# Minibinder variants against Kordiimonas dTDP-4-dehydrorhamnose 3,5-epimerase

A methionine on a helix of the target, dTDP-4-dehydrorhamnose 3,5-epimerase from Kordiimonas, nestles among the side chains of a 65-residue minibinder. The site also takes in hydrophobic strand residues, several glutamates and the target's lysine-bearing N-terminal loop.

Target sequence: MLKKLPAGCKLVPLKPIDDSRGTLTEVYRQQWVEETARVQWNLVRSNAGTLRGVHLHAKRTDFLIVVEGEMWLGLYDMRRSSVTFGQSHLLCITPEMNVAAYIPTGVAHGFYFTKPSMTLYGLSDYWTLDDDFGCDPDDPALNIEWPGDARILSERDTTAGSLAEMQAFYDKWQETQ

Starting binder sequence: MTEEEKKRAEEITADAIEQYKKWGIDLSPVAKKNLGTLVVMKFMKMSAAALAEVEAAVDEYLNRQ

Backbone model:
């Protein structure tokens, strides 16, 4: 079954260039996705069985590159005004696919790593606790079947509430804007 | 793998590749094989012991395309 990505999400093709010294791949140019610059970059190593998420940002966008390993990216559109509202997606990104992912504000996302992985996250605004909502990655309402039973979670992700609670919090945040 | 399982694996592989193409991503042959293997293992709920067999079935299918 073919599904569109959540509105505004993009997969960005990367173009490795080989020569006798090895490979150069440009992994980001600002104008590929939006005019807003990435102001913070995180380099993240994850053990096999790690699940990071599910998280939602109201004020920032994320640009994701898988440098090593295998990432299963789960997405859920929290934006009631979106044509893709309430839809979930699960897709696989590996380095040899030569793609990066762009996630706009209001799209909840989680990362499941089936093997040791290294990822690079570019954020359009600095990380802050007050713009880092979360919900239980195994909430049935997400309708995301992660590709494995292992669950290495942060303490925060272990104690996260329901998708419905995250939706209500995001709706209330939007009302105050 | 049964003939029915092989046919299902081919369908899953083709669907995944077409999905990436509709997203604007034209996968290399190596990436097609790896993606096909991963999505078949997931959607057919194959045990890890079946990995080599799934890999071979996906590769054989892609070589015919």
């Amino acid at each position: 079954m073919l599904k569109k990505l959540p509105a505004g999400c993009k997969l960005v093709p990367l173009k490795p260039i080989d020569d006798s010294r090895g490979t150069l791949t440009e992994v980001y140019r600002q104008q590929w996705v939006e005019e807003t610059a990435r102001v913070q970059w995180n380099l993240v190593r994850s053990n096999a069985g790690t699940l990071r998420g599910v998280h939602l940002h109201a004020k920032r966008t994320d640009f994701l590159i898988v440098v090593e390993g295998e990432m299963w990216l789960g997405l859920y559109d929290m934006r009631r005004s979106s044509v893709t509202f309430g839809q979930s997606h699960l897709l696989c990104i590996t380095p040899e696919m030569n793609v990066a992912a762009y996630i706009p504000t209001g799209v909840a996302h989680g990362f499941y790593f089936t093997k040791p992985s290294m990822t690079l996250y570019g954020l359009s605004d600095y990380w802050t606790l007050d713009d880092d909502f979360g919900c239980d990655p195994d909430d049935p309402a997400l309708n995301i079947e992660w590709p494995g039973d292992a669950r290495i979670l942060s303490e925060r992700d272990t104690t996260a509430g329901s998708l419905a609670e995250m939706q209500a919090f995001y709706d209330k945040w939007q009302e105050t804007q | 793998m049964t003939e029915e399982e092989k046919k299902r694996a081919e369908e899953i592989t083709a669907d995944a590749i077409e999905q990436y193409k509709k997203w604007g991503i034209d996968l290399s042959p190596v990436a097609k094989k790896n993606l096909g293997t991963l999505v078949v293992m997931k959607f057919m709920k194959m045990s890890a012991a079946a990995l080599a067999e799934v890999e071979a079935a996906v590769d054989e299918y892609l070589n015919r395309q």

All structures and binding changes here are computed predictions, not measurements. Each candidate is made from the baseline, the best design so far, and compared with it. Mutations carry forward only when a candidate becomes the baseline.

## 1. Asn34→Arg

Asn34, on the binder's second helix, hydrogen-bonds to target Glu96. The predicted effect of Asn34→Arg is a large improvement, and this candidate becomes the baseline. Arginine forms salt bridges with target Glu70 and Glu96, which probably outweigh repulsion from the target's nearby Lys115.

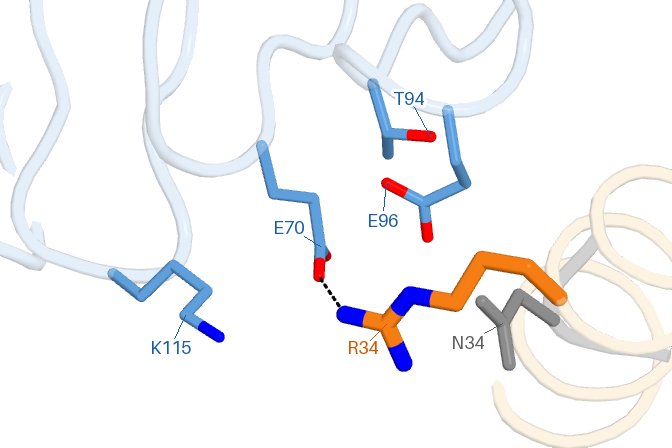
Asn34→Arg, with the old side chain gray, the new one orange, and target Glu70, Thr94, Glu96 and Lys115 blue. The close-ups each come from a single predicted structure, whose polar contacts are dashed; a bond that most other predictions lack is treated as absent in the text.

## 2. Ile25→Leu

Binder loop residue Ile25 rests on target Leu11, Pro13 and Val99. According to the prediction, the leucine variant binds about as well as the baseline, which stays. Leucine covers the same hydrophobic patch, which appears to accept either isomer.

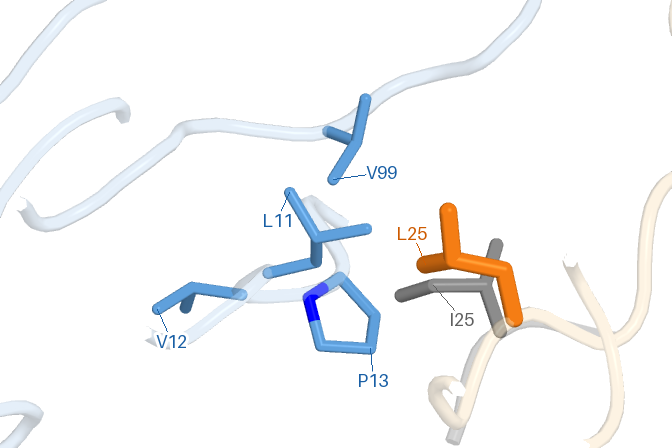
Ile25→Leu beside target Leu11, Val12, Pro13 and Val99.

## 3. Arg34→Ala

Binder Arg34 pairs with target Glu70 and Glu96. In terms of predicted binding, Arg34→Ala is a large step backward. The binder cannot be placed reliably, plausibly because a methyl group offers the glutamates neither charge nor hydrogen bonds.

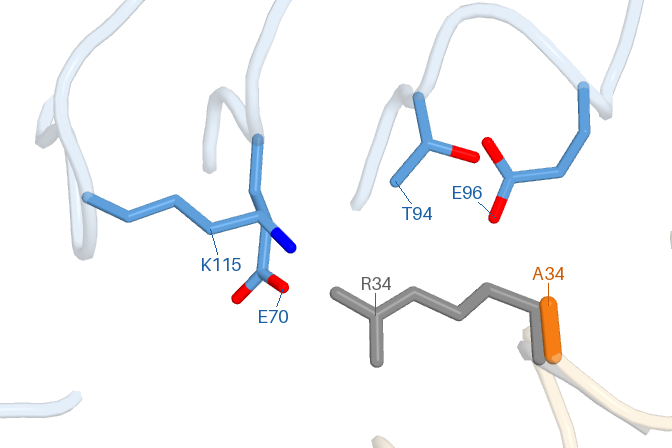
Arg34→Ala beside target Glu70, Thr94, Glu96 and Lys115.

## 4. Leu38→Asp

Leu38, on the binder's second helix, lies against target Glu70. With aspartate, modelled binding deteriorates sharply. No dependable complex emerges, but the likely cost is a negative charge beside Glu70 together with lost nonpolar surface.

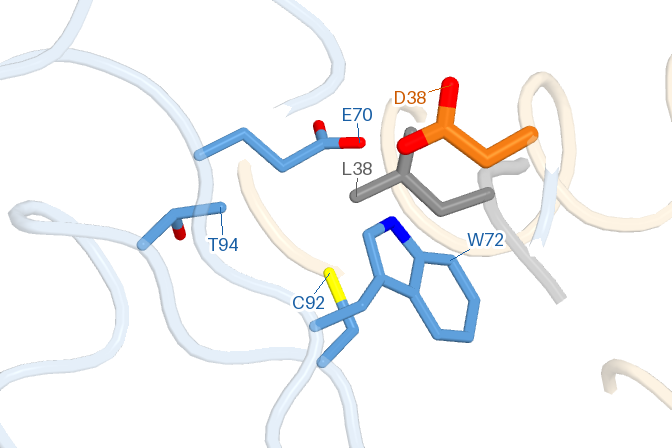
Leu38→Asp beside target Glu70, Trp72, Cys92 and Thr94.

## 5. Arg34→His

Histidine replaces the binder arginine that spans target Glu70 and Glu96. The expected result is a severe impairment. His34 hydrogen-bonds to target Thr94 and touches Met97, but both salt bridges vanish, and binder Lys42 loses target Leu90 and Glu145. A shorter, mostly neutral side chain seems a poor match for the acidic pair.

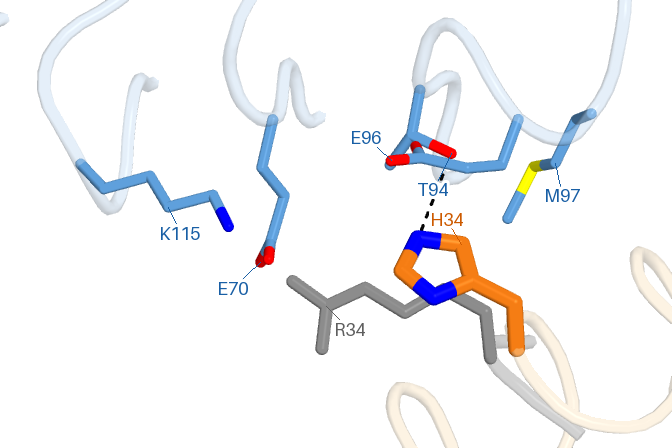
Arg34→His beside target Glu70, Thr94, Glu96, Met97 and Lys115.

## 6. Ile25→Phe + Leu27→Ile

In the binder's loop, Ile25 covers target Leu11, Pro13 and Val99, while Leu27 meets Met97 in the starting complex. The double variant is predicted to bind far worse than the baseline. Its placement is uncertain. The bulky ring or the shifted branch point could spoil the fit, and neither is tested alone.

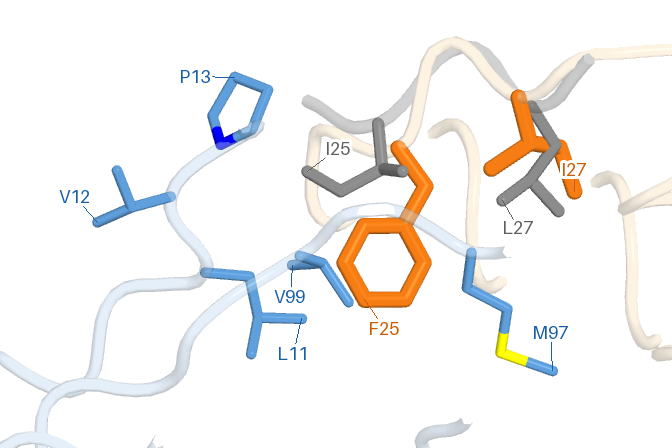
Ile25→Phe + Leu27→Ile beside target Leu11, Pro13, Met97 and Val99.

## 7. Ala31→Ile

Ala31, on the binder's second helix, sits against target Met97. For computed binding, Ala31→Ile is a major setback. There is no trustworthy bound arrangement to inspect, but the helix may pass too close to Met97 to admit a branched side chain.

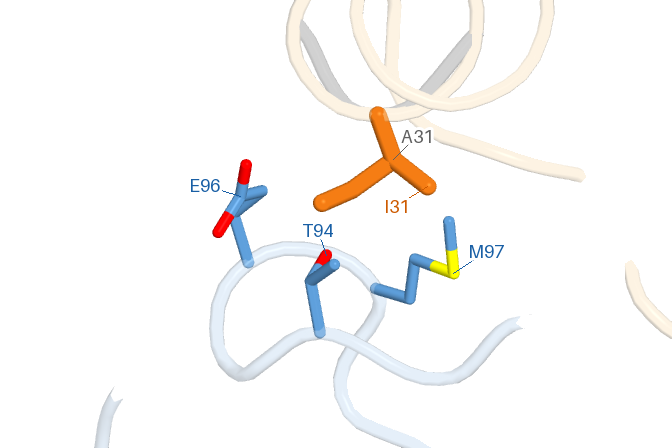
Ala31→Ile, overlaid on the earlier design's pose, beside target Thr94, Glu96 and Met97.

## 8. Lys22→Glu

Lys22, on the binder's first helix, touches target Leu2. With glutamate, predicted binding improves, and this candidate becomes the baseline. Glu22 keeps the Leu2 contact and adds a salt bridge to target Lys4, while binder Gln19 settles against target Lys3. The charge reversal probably suits this positively charged loop.

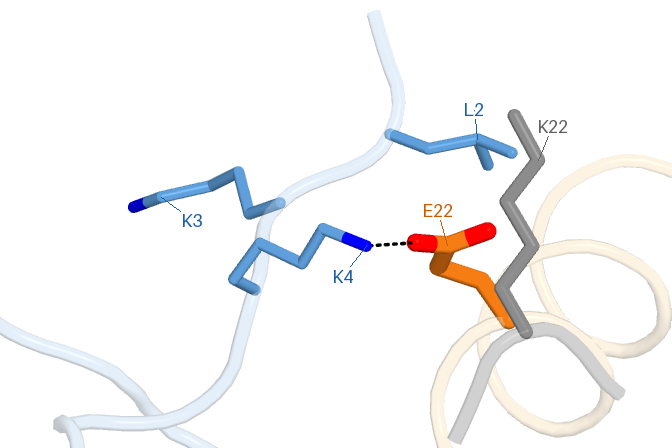
Lys22→Glu beside target Leu2, Lys3 and Lys4.

## 9. Val39→Leu

Val39, on the binder's second helix, only grazes target Trp72. Val39→Leu is a probable wash in the prediction, so valine stays. Leucine does lie against Trp72, and binder Arg34 gains contact with target Thr94. The contacts do not explain why this brings no benefit.

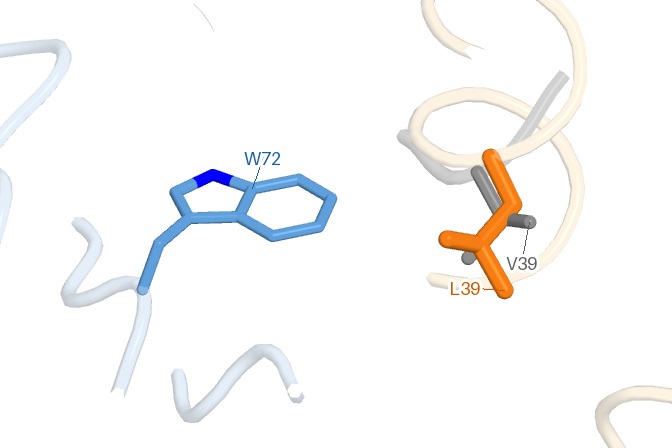
Val39→Leu beside target Trp72.

## 10. Glu18→Ala

Glu18, on the binder's first helix, leans on target Leu2. According to the prediction, the alanine variant binds much like the baseline, which is retained. Ala18 scarcely reaches Leu2, suggesting that this contact contributes little.

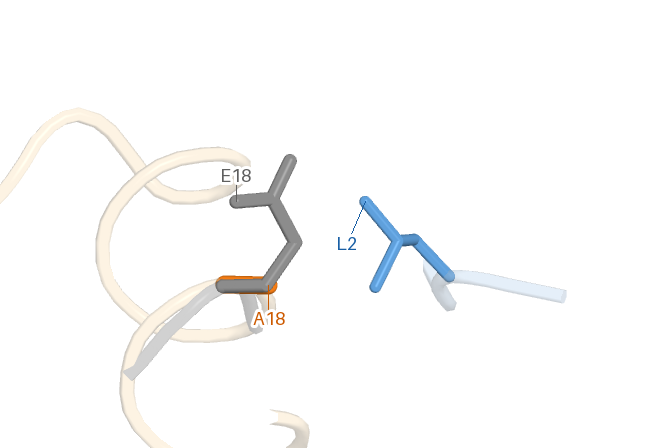
Glu18→Ala beside target Leu2.

## 11. Lys42→Asn

Lys42, on the binder's second helix, lies along target Trp72, Leu90 and Pro147 and hydrogen-bonds to the Glu145 backbone. In terms of modelled binding, Lys42→Asn is a step backward. Asparagine keeps Trp72 and Pro147 but loses Leu90 and the hydrogen bond, probably for lack of reach.

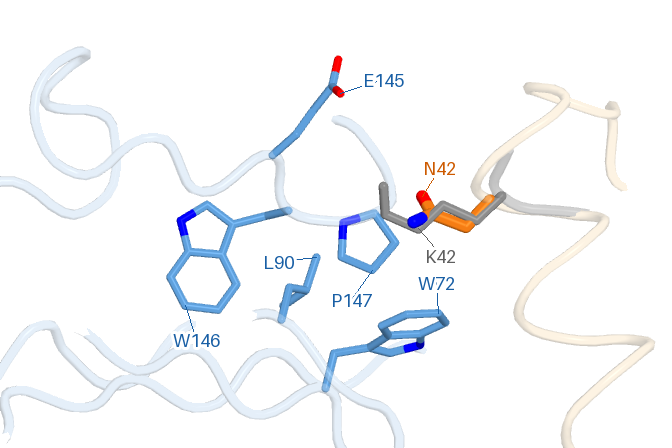
Lys42→Asn beside target Trp72, Leu90, Glu145 and Pro147.

## 12. Glu18→Gln + Leu27→Lys

Binder Glu18 touches target Leu2, and binder Leu27 starts out against target Met97. With both mutations, predicted binding deteriorates steeply. No reliable placement results. Since position 18 tolerates alanine, suspicion falls on a charge near the hydrophobic Met97, although Leu27→Lys is not isolated.

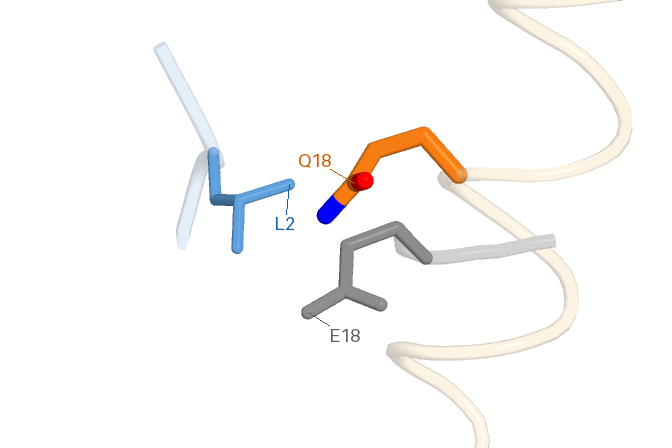
Glu18→Gln, overlaid on the earlier design's pose, beside target Leu2.

## 13. Gln19→Leu

Gln19, on the binder's first helix, contacts target Leu2 and Lys3 and hydrogen-bonds to the Lys3 backbone. The computed effect of Gln19→Leu is a large impairment. Leucine retains only packing against Lys3. Binder Trp23 also loses its hydrogen bond to that residue, and binder Glu18 leaves Leu2, so the glutamine amide may hold the target's loop in register.

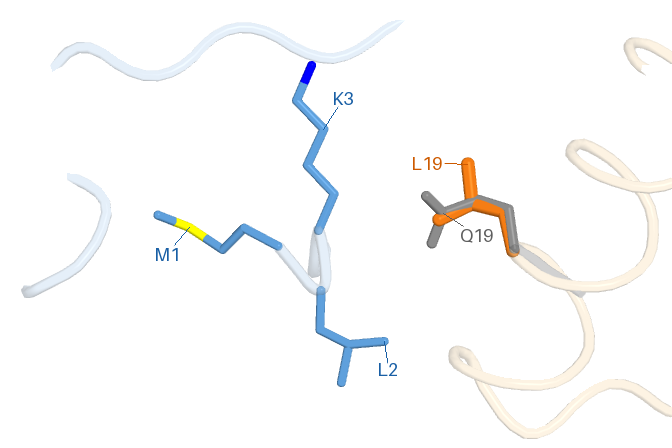
Gln19→Leu beside target Met1, Leu2 and Lys3.

## 14. Trp23→Ala + Leu27→Val

Trp23, on the binder's first helix, sits among target Leu5, Leu11 and Leu91 and hydrogen-bonds to the Lys3 backbone, while binder Leu27 initially meets target Met97. This variant is predicted to bind far worse than the baseline. Ala23 reaches only Leu11, Val27 hardly brushes Met97, and binder Gln19 and Glu22 lose packing against the target's N-terminal loop. Binder Tyr20 gains target Leu11, Leu91 and Met97, apparently too little to replace the lost bulk. The two mutations' shares cannot be separated.

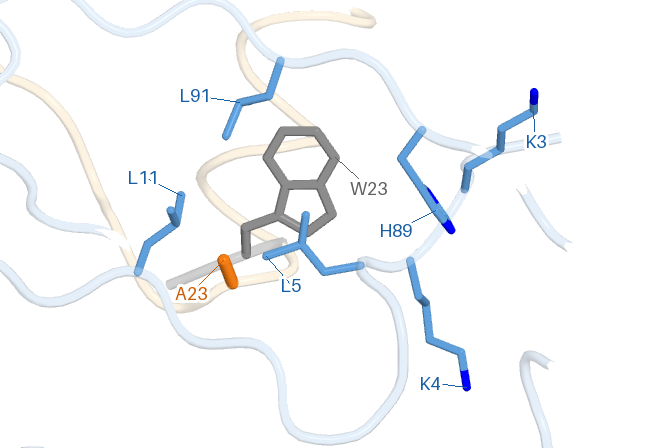
Trp23→Ala beside target Lys3, Leu5, Leu11 and Leu91.

## 15. Leu38→Tyr

Tyrosine replaces the binder leucine that rests on target Glu70. For expected binding, this is a long step backward. The binder's position is unresolved, so crowding by the ring is only an inference. Together with the aspartate result, it suggests a need for a medium-sized nonpolar side chain.

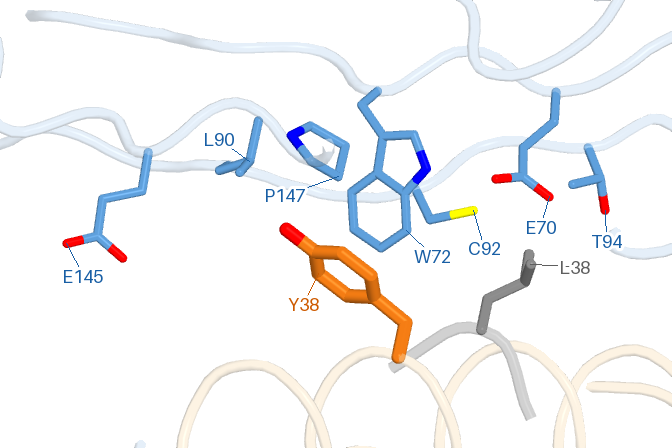
Leu38→Tyr beside target Glu70, Trp72, Leu90 and Cys92.

## 16. Lys42→Leu

Binder Lys42 contacts target Trp72, Leu90, Pro147 and the Glu145 backbone. With leucine, modelled binding falls far below the baseline. Like asparagine, leucine keeps only Trp72 and Pro147, so lysine's length and amino group both seem useful. The contacts leave leucine's larger penalty unexplained.

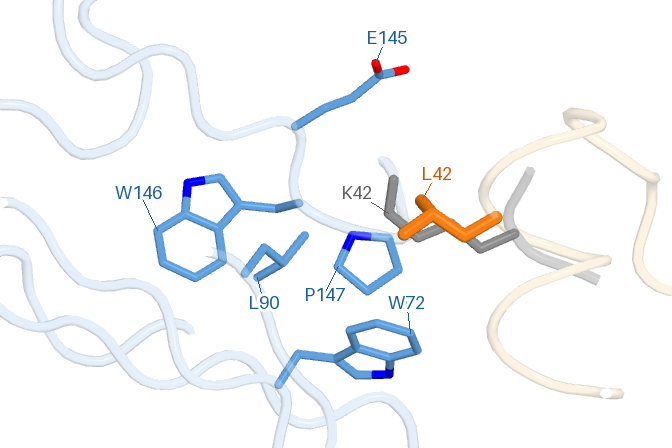
Lys42→Leu beside target Trp72, Leu90, Glu145 and Pro147.

## 17. Ile25→Leu + Leu51→Glu

Binder Ile25 covers target Leu11, Pro13 and Val99, whereas Leu51, on the binder's third helix, makes no consistent target contact. The pair is a predicted improvement and becomes the baseline. Leu25 keeps the same patch, Glu51 just skims target Lys115, and binder Leu38 gains target Cys92. Ile25→Leu alone is neutral on an earlier baseline, which hints at attraction between Glu51 and Lys115, but Leu51→Glu is never tested alone.

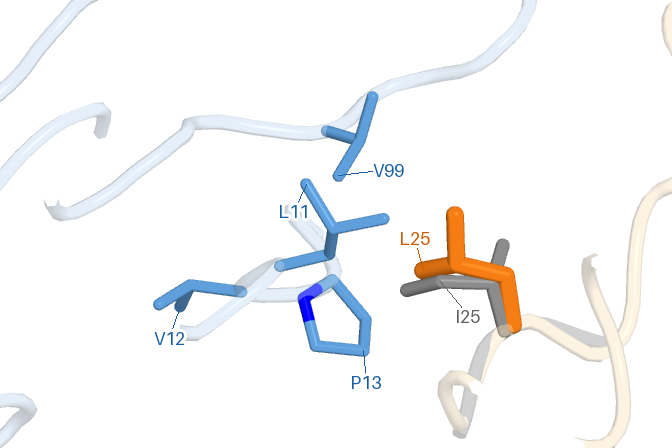
Ile25→Leu beside target Leu11, Val12, Pro13 and Val99.

## The resulting design and what the target wants

Candidate 17 is the best overall, carrying Lys22→Glu + Ile25→Leu + Asn34→Arg + Leu51→Glu. It is predicted to bind far better than the start, with a confidently modelled interface.

Final binder sequence: MTEEEKKRAEEITADAIEQYKEWGLDLSPVAKKRLGTLVVMKFMKMSAAAEAEVEAAVDEYLNRQ

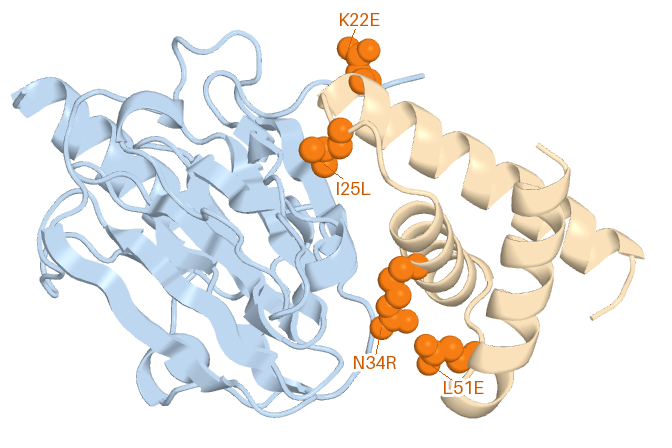
The whole final complex, with the target pale blue, the binder pale orange and side chains that differ from the start as orange spheres.

On the binder's second helix, the predictions favor arginine at 34 to span target Glu70 and Glu96, and lysine at 42 to run past target Trp72 to the Glu145 backbone. They also favor a small residue at 31, against target Met97, and leucine at 38.

On the first helix, they favor glutamine at 19 for the target's Lys3 backbone, and probably tryptophan at 23 for the neighboring leucines. Glutamate is preferred to lysine at 22, although its salt bridge to target Lys4 is absent from the final model. Binder position 25 accepts leucine or isoleucine, glutamate at 51 may help, and positions 18 and 39 show some latitude.

The predictions disfavor shortening binder residues 34 or 42, adding bulk at 31, putting an acid or an aromatic ring at 38, and removing the amide at 19. Leu27 is safest left alone, since every candidate that changes it fares far worse, though always alongside another mutation.